Student: The target is a ferroxidase from Morchella, possibly just one domain of it: MLRQQPRIIANPSQWFIVPARAPGIVAAKRAFSQTQAVAYNKGGFSLEDFHKVSEGTLEGILESVEAIAEKRTDVDVEYSAGVLTITLPQGTYVINKQPPNRQIWISSPITGPNRFDWDPINYKWISTRDGSTLGGVLKKEIGIEFSISMPLGYL

The starting design is a 68-residue minibinder: EEELIRAAIRELARVPPGDVEEAARVTALTQTFLFELDLSDEERFRYHRQFLRTLRRVLRRRKRARRQ

In silico complex, binder last:
Amino acid sequence: MLRQQPRIIANPSQWFIVPARAPGIVAAKRAFSQTQAVAYNKGGFSLEDFHKVSEGTLEGILESVEAIAEKRTDVDVEYSAGVLTITLPQGTYVINKQPPNRQIWISSPITGPNRFDWDPINYKWISTRDGSTLGGVLKKEIGIEFSISMPLGYL
Amino acid sequence: EEELIRAAIRELARVPPGDVEEAARVTALTQTFLFELDLSDEERFRYHRQFLRTLRRVLRRRKRARRQ
């Protein structure tokens, strides 16, 4: 039986450095700034462009969920340090930027982990697991639609 | 490998209610371990569920603390 493995991270130097107060976590990550010059993006997706698009994506999702949370007490959302957390009756979602991979990652309480690559032609995040779009997954599981918040003229 | 994930989940549970940035940092690190460490599919789903349940409790505690 073939076991699906997560994307291989070549060595510990590609990981974010973790403060020492979490002993099991201090298994050493190199500071991200030291690896910024090393592009992981095949096809020219720079770290700077990744941050613009991914931040715009998370802000768009945040805005849509905040609108729901204003009307429902069983919905809550937080966005801090690139990590978007959505609490719903079905459970808690974590949507996060993963700069080394140029990906957005979702931890869904329903469908589990999912990784998304950016499609710069169609302006969509595409799942590496099954080719679904981030927008489609969130509409199906949470019932939201969102727009990617990007500066006028970015395109 | 499993010990790193268990330690990260324990640290998540211990983050003070007011330390939002630390909670986000530990959340992201735990997610990274779940995605990248060499785990069986069964182990990954089991720890993934534990992670999200723990996070939900942390967020509920923070919401209650803000009411006080």
């Amino acid at each position: 039986m073939l076991r699906q493995q997560p994307r291989i991270i070549a060595n510990p130097s590609q990981w974010f450095i973790v403060p020492a107060r979490a002993p099991g976590i201090v298994a050493a990550k190199r500071a991200f700034s030291q690896t910024q010059a090393v592009a992981y993006n095949k096809g020219g997706f720079s770290l700077e462009d990744f941050h613009k698009v991914s931040e715009g994506t998370l802000e768009g999702i945040l805005e849509s969920v905040e609108a729901i949370a204003e009307k429902r007490t069983d919905v809550d959302v937080e966005y801090s340090a690139g990590v978007l957390t959505i609490t719903l009756p079905q459970g808690t979602y974590v949507i996060n930027k993963q700069p080394p991979n140029r990906q957005i990652w979702i931890s869904s309480p329903i469908t589990g982990p999912n990784r998304f690559d950016w499609d710069p032609i169609n302006y969509k995040w595409i799942s590496t697991r099954d080719g679904s779009t981030l927008g489609g997954v969130l509409k199906k599981e949470i019932g939201i639609e969102f727009s990617i918040s990007m500066p006028l003229g970015y395109l | 490998e499993e010990e790193l994930i268990r330690a990260a989940i324990r640290e998540l549970a211990r983050v003070p209610p007011g330390d939002v940035e630390e909670a986000a940092r530990v959340t992201a690190l735990t997610q990274t371990f779940l995605f990248e460490l060499d785990l069986s599919d069964e182990e990954r789903f089991r720890y993934h569920r534990q992670f999200l349940r723990t996070l939900r409790r942390v967020l509920r505690r923070r919401k209650r603390a803000r009411r006080q």

Where do they meet?

Tutor: The binder's second and third helices lie across the target's strands. That surface includes Val83, Thr85, Thr92 and Val94, a region around Trp105, Ser107, Pro113 and Arg115, and the acidic Asp76 and Glu78. All the structures are computer models, and the effects on binding are predicted from them, not measured.

Student: Binder residues Arg25 and Phe33 in helix 2, and Leu37 in the following loop, make no lasting target contact. Would R25E/F33L/L37G tighten or loosen the grip?

Tutor: Loosen it greatly, by prediction. No reliable bound arrangement emerges. Lost contacts can't explain that; the replacements may disturb the binder's own shape, but none can be singled out.

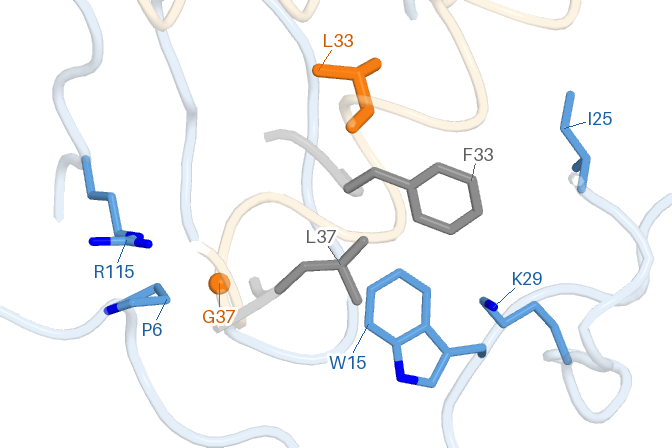
L37G and F33L overlaid on the starting pose near target Trp15 and Arg115, with old side chains gray, new ones orange and target residues blue. Here and below, any dashes link polar atoms that lie close in one sampled model; the description keeps to bonds found in a majority of the models.

Student: In helix 3, Phe51 rests on target Val94, and Leu52 on target Ser107 and Pro109. Is complex formation favoured or disfavoured by F51H/L52E?

Tutor: Strongly disfavoured in the model, which cannot place the binder with confidence. Putting polar and charged groups where hydrophobic ones packed probably makes shedding water too costly.

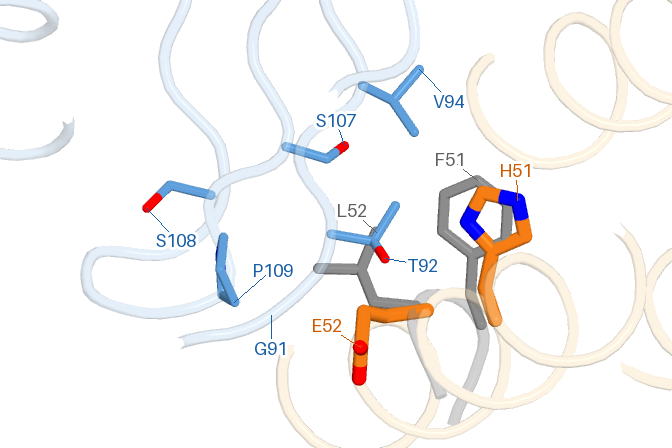
F51H/L52E overlaid on the starting pose beside target Val94, Ser107 and Pro109.

Student: Ala24 in helix 2 touches target Ser80 and Val83. What would you expect from A24M?

Tutor: Expect stronger binding, probably. Met24 keeps those contacts and also reaches target Thr85, so its long, flexible side chain seems to cover surface that alanine cannot. This variant becomes the parent, the design we build on and compare against.

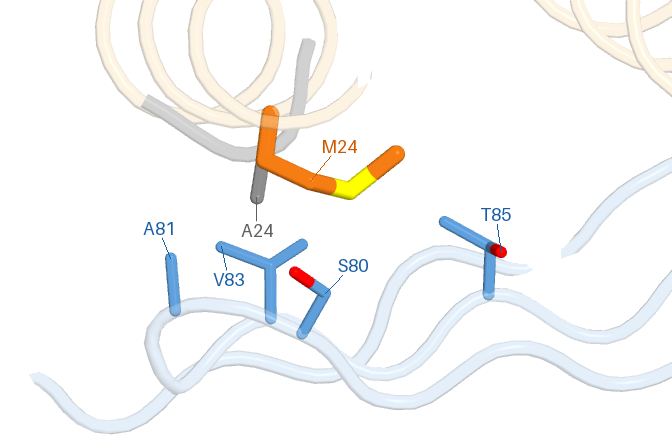
A24M beside target Ser80, Val83 and Thr85.

Student: Besides Met24, the binder has Phe35 in helix 2, lying against target Trp105, Pro113 and Arg115, with a backbone hydrogen bond to that arginine. Leu55 in helix 3 meets target Thr92. Briefly, what is the expected effect of M24V/F35L/L55Q?

Tutor: It is expected to diminish binding sharply, leaving no convincing complex. Shortening two side chains and making another polar plausibly erodes packing along both helices, though their shares can't be separated.

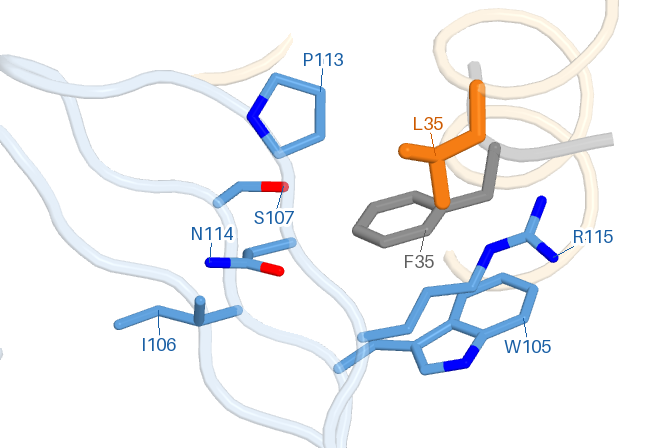
F35L among target Trp105, Pro113 and Arg115.

Student: His48 in helix 3 hydrogen-bonds to target Ser107 and also touches Ser108, Gly112 and Pro113. Would changing it along with binder Phe35 and Phe51, in F35Q/H48F/F51L, tighten or loosen the hold?

Tutor: Loosen it severely, the prediction says, with no dependable fit to the target. Phenylalanine cannot make histidine's side-chain hydrogen bond, and the other replacements remove aromatic rings. Any of these could matter.

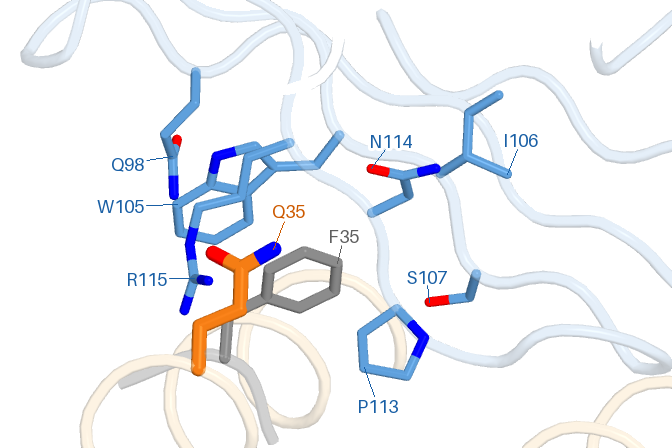
F35Q superimposed on the parent's pose near target Trp105, Pro113 and Arg115.

Student: Ala28 in helix 2 only grazes target Val83 and Asn96, while Arg62 in helix 3 forms a salt bridge with target Glu78. Does A28I/R62F favour or disfavour the complex?

Tutor: It is computed to disfavour it heavily. Ile28 presses against target Val83, but Phe62 finds no stable partner and binder Leu55 leaves target Thr92. New salt bridges, from binder Glu36 to target Arg115 and binder Lys63 to target Asp76, don't compensate. Crowding at position 28 or the lost charge pair could be responsible.

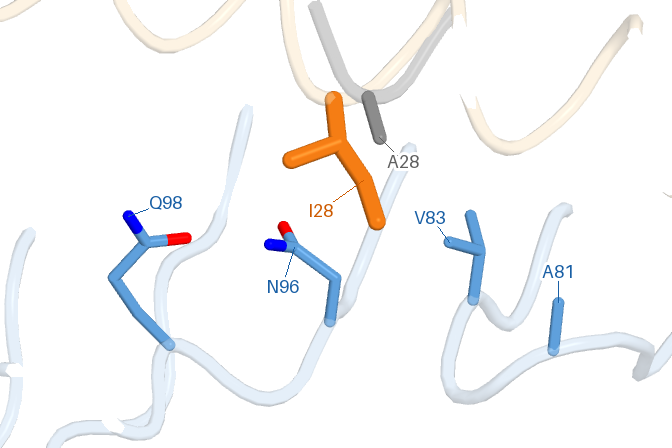
A28I beside target Val83, Asn96 and Gln98.

Student: What should I expect from F35Y alone, changing the ring that lies on target Trp105, Pro113 and Arg115?

Tutor: Expect much weaker binding, with no trustworthy placement of the binder. Tyrosine adds only a hydroxyl, which suggests that this spot tolerates extra length or polarity poorly.

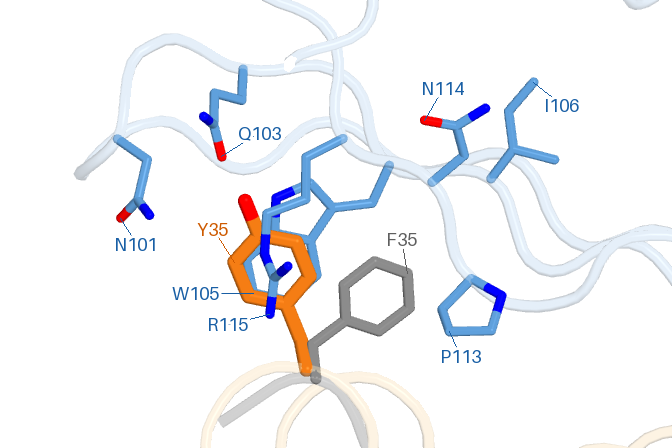
F35Y superimposed on the parent's pose near target Trp105, Pro113 and Asn114.

Student: Thr27 in helix 2 sits against target Val94. In short, how should T27A affect binding?

Tutor: It is expected to diminish it. Ala27 no longer holds the target, and binder Gln31 loses its packing against target Trp105, although binder Met24 gains target Glu78. Threonine's branched side chain probably fills space that alanine leaves empty.

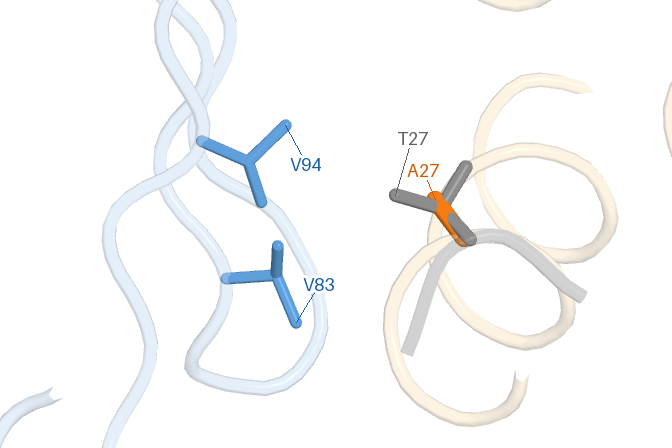
T27A beside target Val83 and Val94.

Student: Back to binder Leu55, on target Thr92. Would L55H make the grip tighter or looser?

Tutor: Far looser, as modelled. His55 hydrogen-bonds to target Thr85 and touches Val94, but binder Met24 and Thr27 lose their respective contacts with those same residues. Despite some gains elsewhere, the polar ring seems to disrupt packing that leucine supports.

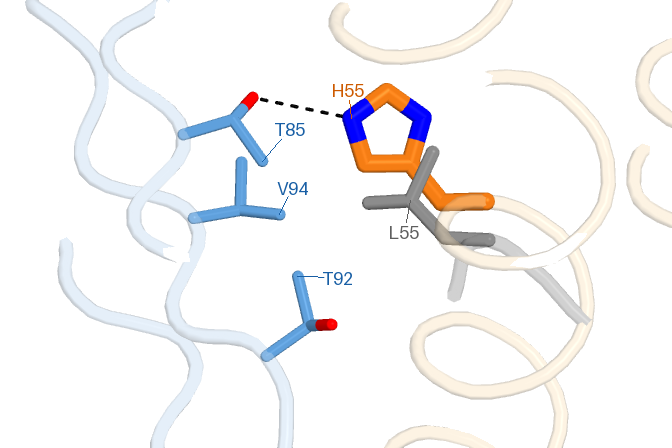
L55H among target Thr85, Thr92 and Val94.

Student: And is association favoured or disfavoured by A28E, where the binder's alanine just brushes target Val83 and Asn96?

Tutor: Markedly disfavoured, by prediction. Glu28 contacts target Val83 and hydrogen-bonds to Asn96, yet binder Gln31 and Leu59 lose their packing on target Trp105 and Thr85, respectively. Together with the isoleucine variant, this suggests there is little room here, and partly burying a charge may add to the cost.

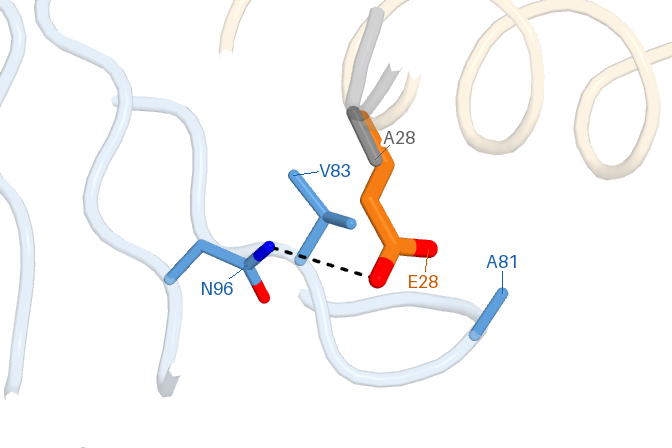
A28E beside target Ala81, Val83 and Asn96.

Student: What would you anticipate if F35W enlarged the ring facing target Trp105, Pro113 and Arg115?

Tutor: Expect far weaker binding. The model settles on no credible complex, perhaps because the indole is too bulky for the space phenylalanine occupies.

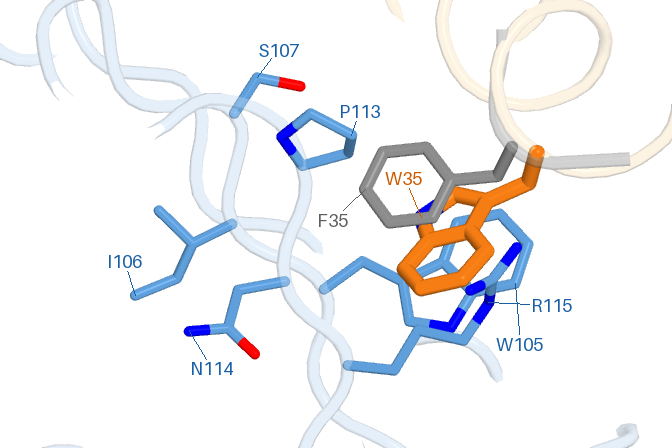
F35W overlaid on the parent's pose among target Trp105, Pro113 and Arg115.

Student: Val20 in helix 2 skims target Glu78 and Ser80, binder Leu37 has no regular partner, and Arg56 in helix 3 hydrogen-bonds to the backbone of target Pro89. What is the expected effect of V20L/L37G/R56G?

Tutor: It is expected to enhance binding, and this becomes the parent. Leu20 settles against target Ser80, Gly37 stays out of contact, and Gly56 gives up the hydrogen bond, scarcely reaching target Thr92. Leucine's longer reach may help, but no replacement is isolated. L37G also appeared in the first variant, so a poor combination needn't condemn each member.

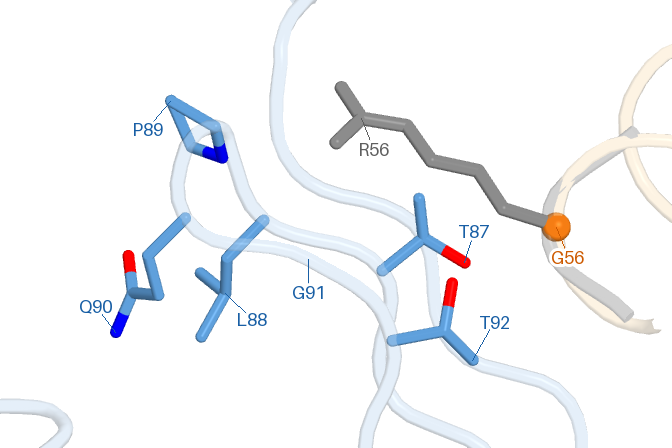
R56G near target Leu88, Pro89 and Thr92.

Student: In this parent, Phe35 retains its packing on target Trp105, Pro113 and Arg115, along with the backbone hydrogen bond. Would F35P tighten or loosen the grip?

Tutor: Loosen it drastically, according to the model, which finds no well-defined bound position. Proline removes the aromatic ring and lacks the backbone amide hydrogen that a helix uses, so it may cost both packing and local shape.

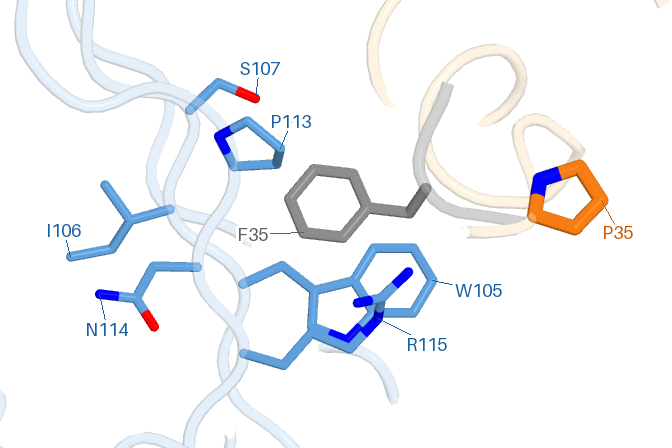
F35P overlaid on the parent's pose near target Trp105, Pro113 and Arg115.

Student: The binder's loop residues Gly18 and Asp19 lack stable target contacts, and Thr32 in helix 2 hydrogen-bonds to target Gln98. Is the complex favoured or disfavoured by G18T/D19E/T32K?

Tutor: Neither; predicted binding is about the same, so the parent stays. Lys32 trades the hydrogen bond for packing against target Trp105, possibly an even exchange, and the loop remains unengaged.

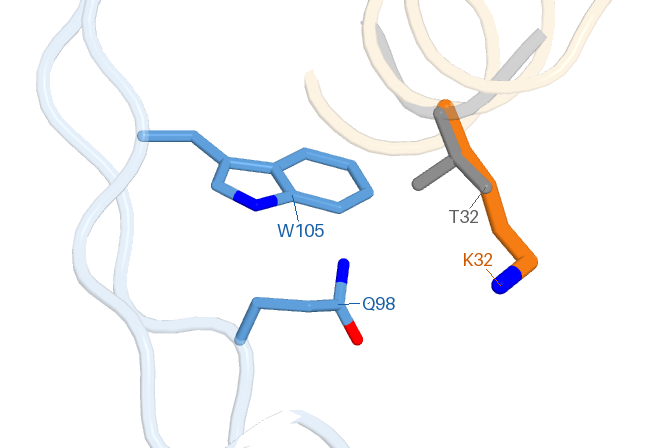
T32K beside target Gln98 and Trp105.

Student: Binder Met24 covers target Ser80, Val83 and Thr85, and binder Phe35 still meets target Trp105, Pro113 and Arg115. What would you expect from M24L/F35Y?

Tutor: Expect much weaker binding. Tyr35 keeps the ring's contacts and adds hydrogen bonds to target Ser107 and the backbone of Ile106 and Asn114. However, Leu24 misses target Thr85, and binder Leu20 loses target Ser80. Either replacement could contribute, though F35Y also fares badly alone, so the new bonds may not repay the cost of burying a hydroxyl.

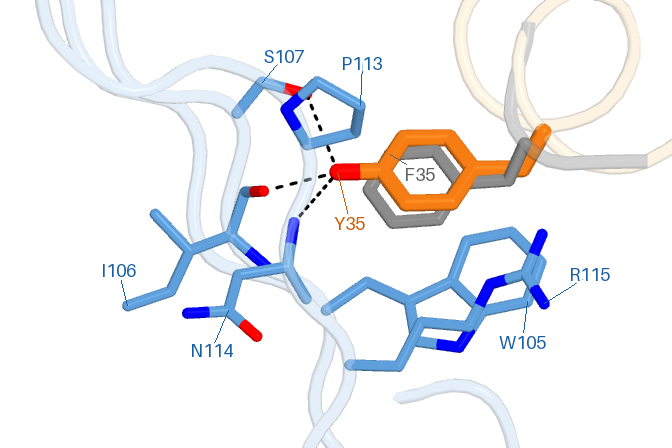
F35Y among target Trp105, Ile106, Ser107 and Asn114.

Student: Neither Leu34 in helix 2 nor Tyr47 in helix 3 touches the target consistently. What is the expected effect of L34I/Y47L?

Tutor: It is expected to enhance binding, and both replacements are kept. Ile34 and Leu47 have no regular target partner either, so contacts don't explain the gain. They might improve how the binder's own helices fit together, but that is a guess, and neither can be credited alone.

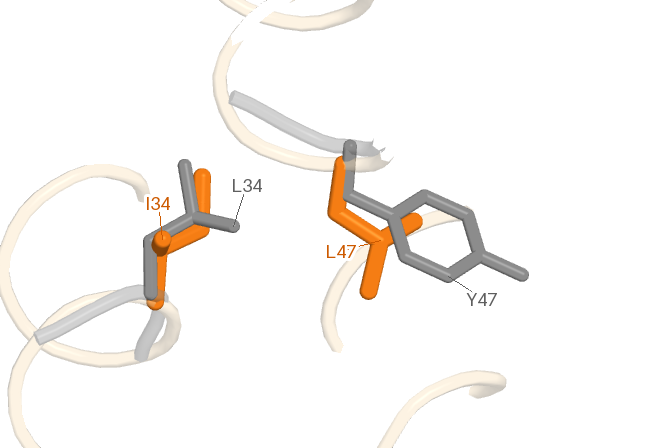
L34I/Y47L in the binder, with no target residue near enough to be drawn.

Student: Which design comes out best overall?

Tutor: That last one, which carries V20L/A24M/L34I/L37G/Y47L/R56G. It is predicted to bind far better than the starting design, and its interface is modelled with confidence. Its sequence is: EEELIRAAIRELARVPPGDLEEAMRVTALTQTFIFEGDLSDEERFRLHRQFLRTLGRVLRRRKRARRQ

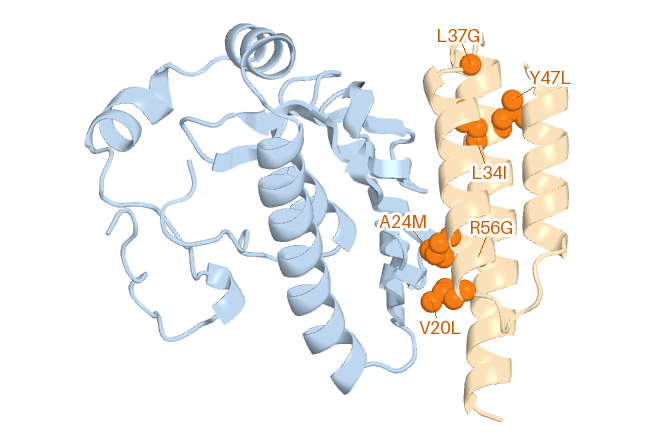
The whole final complex, with the target pale blue, the binder pale orange and the side chains that differ from the start as orange spheres.

Student: So what does this target want from a binder?

Tutor: The predictions favour closely fitted hydrophobic side chains along two helices. In helix 2, that means Phe35 against target Trp105, Pro113 and Arg115; every variant that replaces it fares far worse. They also favour a long Met24 reaching target Thr85, Thr27 on target Val94 and a small residue at position 28, while Leu20 may help near target Ser80. In helix 3, Phe51, Leu52, Leu55 and Leu59 form a nonpolar strip over target Val94, Pro109, Thr92 and Thr85, respectively.

Polar contacts accompany that packing in the best model. Binder Gln31 hydrogen-bonds to target Asn96 and Ser107, and binder His48 to the same serine. Binder Arg62 pairs with target Glu78, and binder Arg66 with target Asp76 and Glu78, which suggests keeping that end positive, although none of these residues is changed on its own.

The predictions argue against polar or charged groups in the nonpolar strip, bulk at position 28, and trimming Thr27 to alanine. They also warn against judging a replacement by its new hydrogen bonds: binder Glu28, Tyr35 and His55 each make at least one, in variants that lose packing elsewhere and are predicted to bind far more weakly.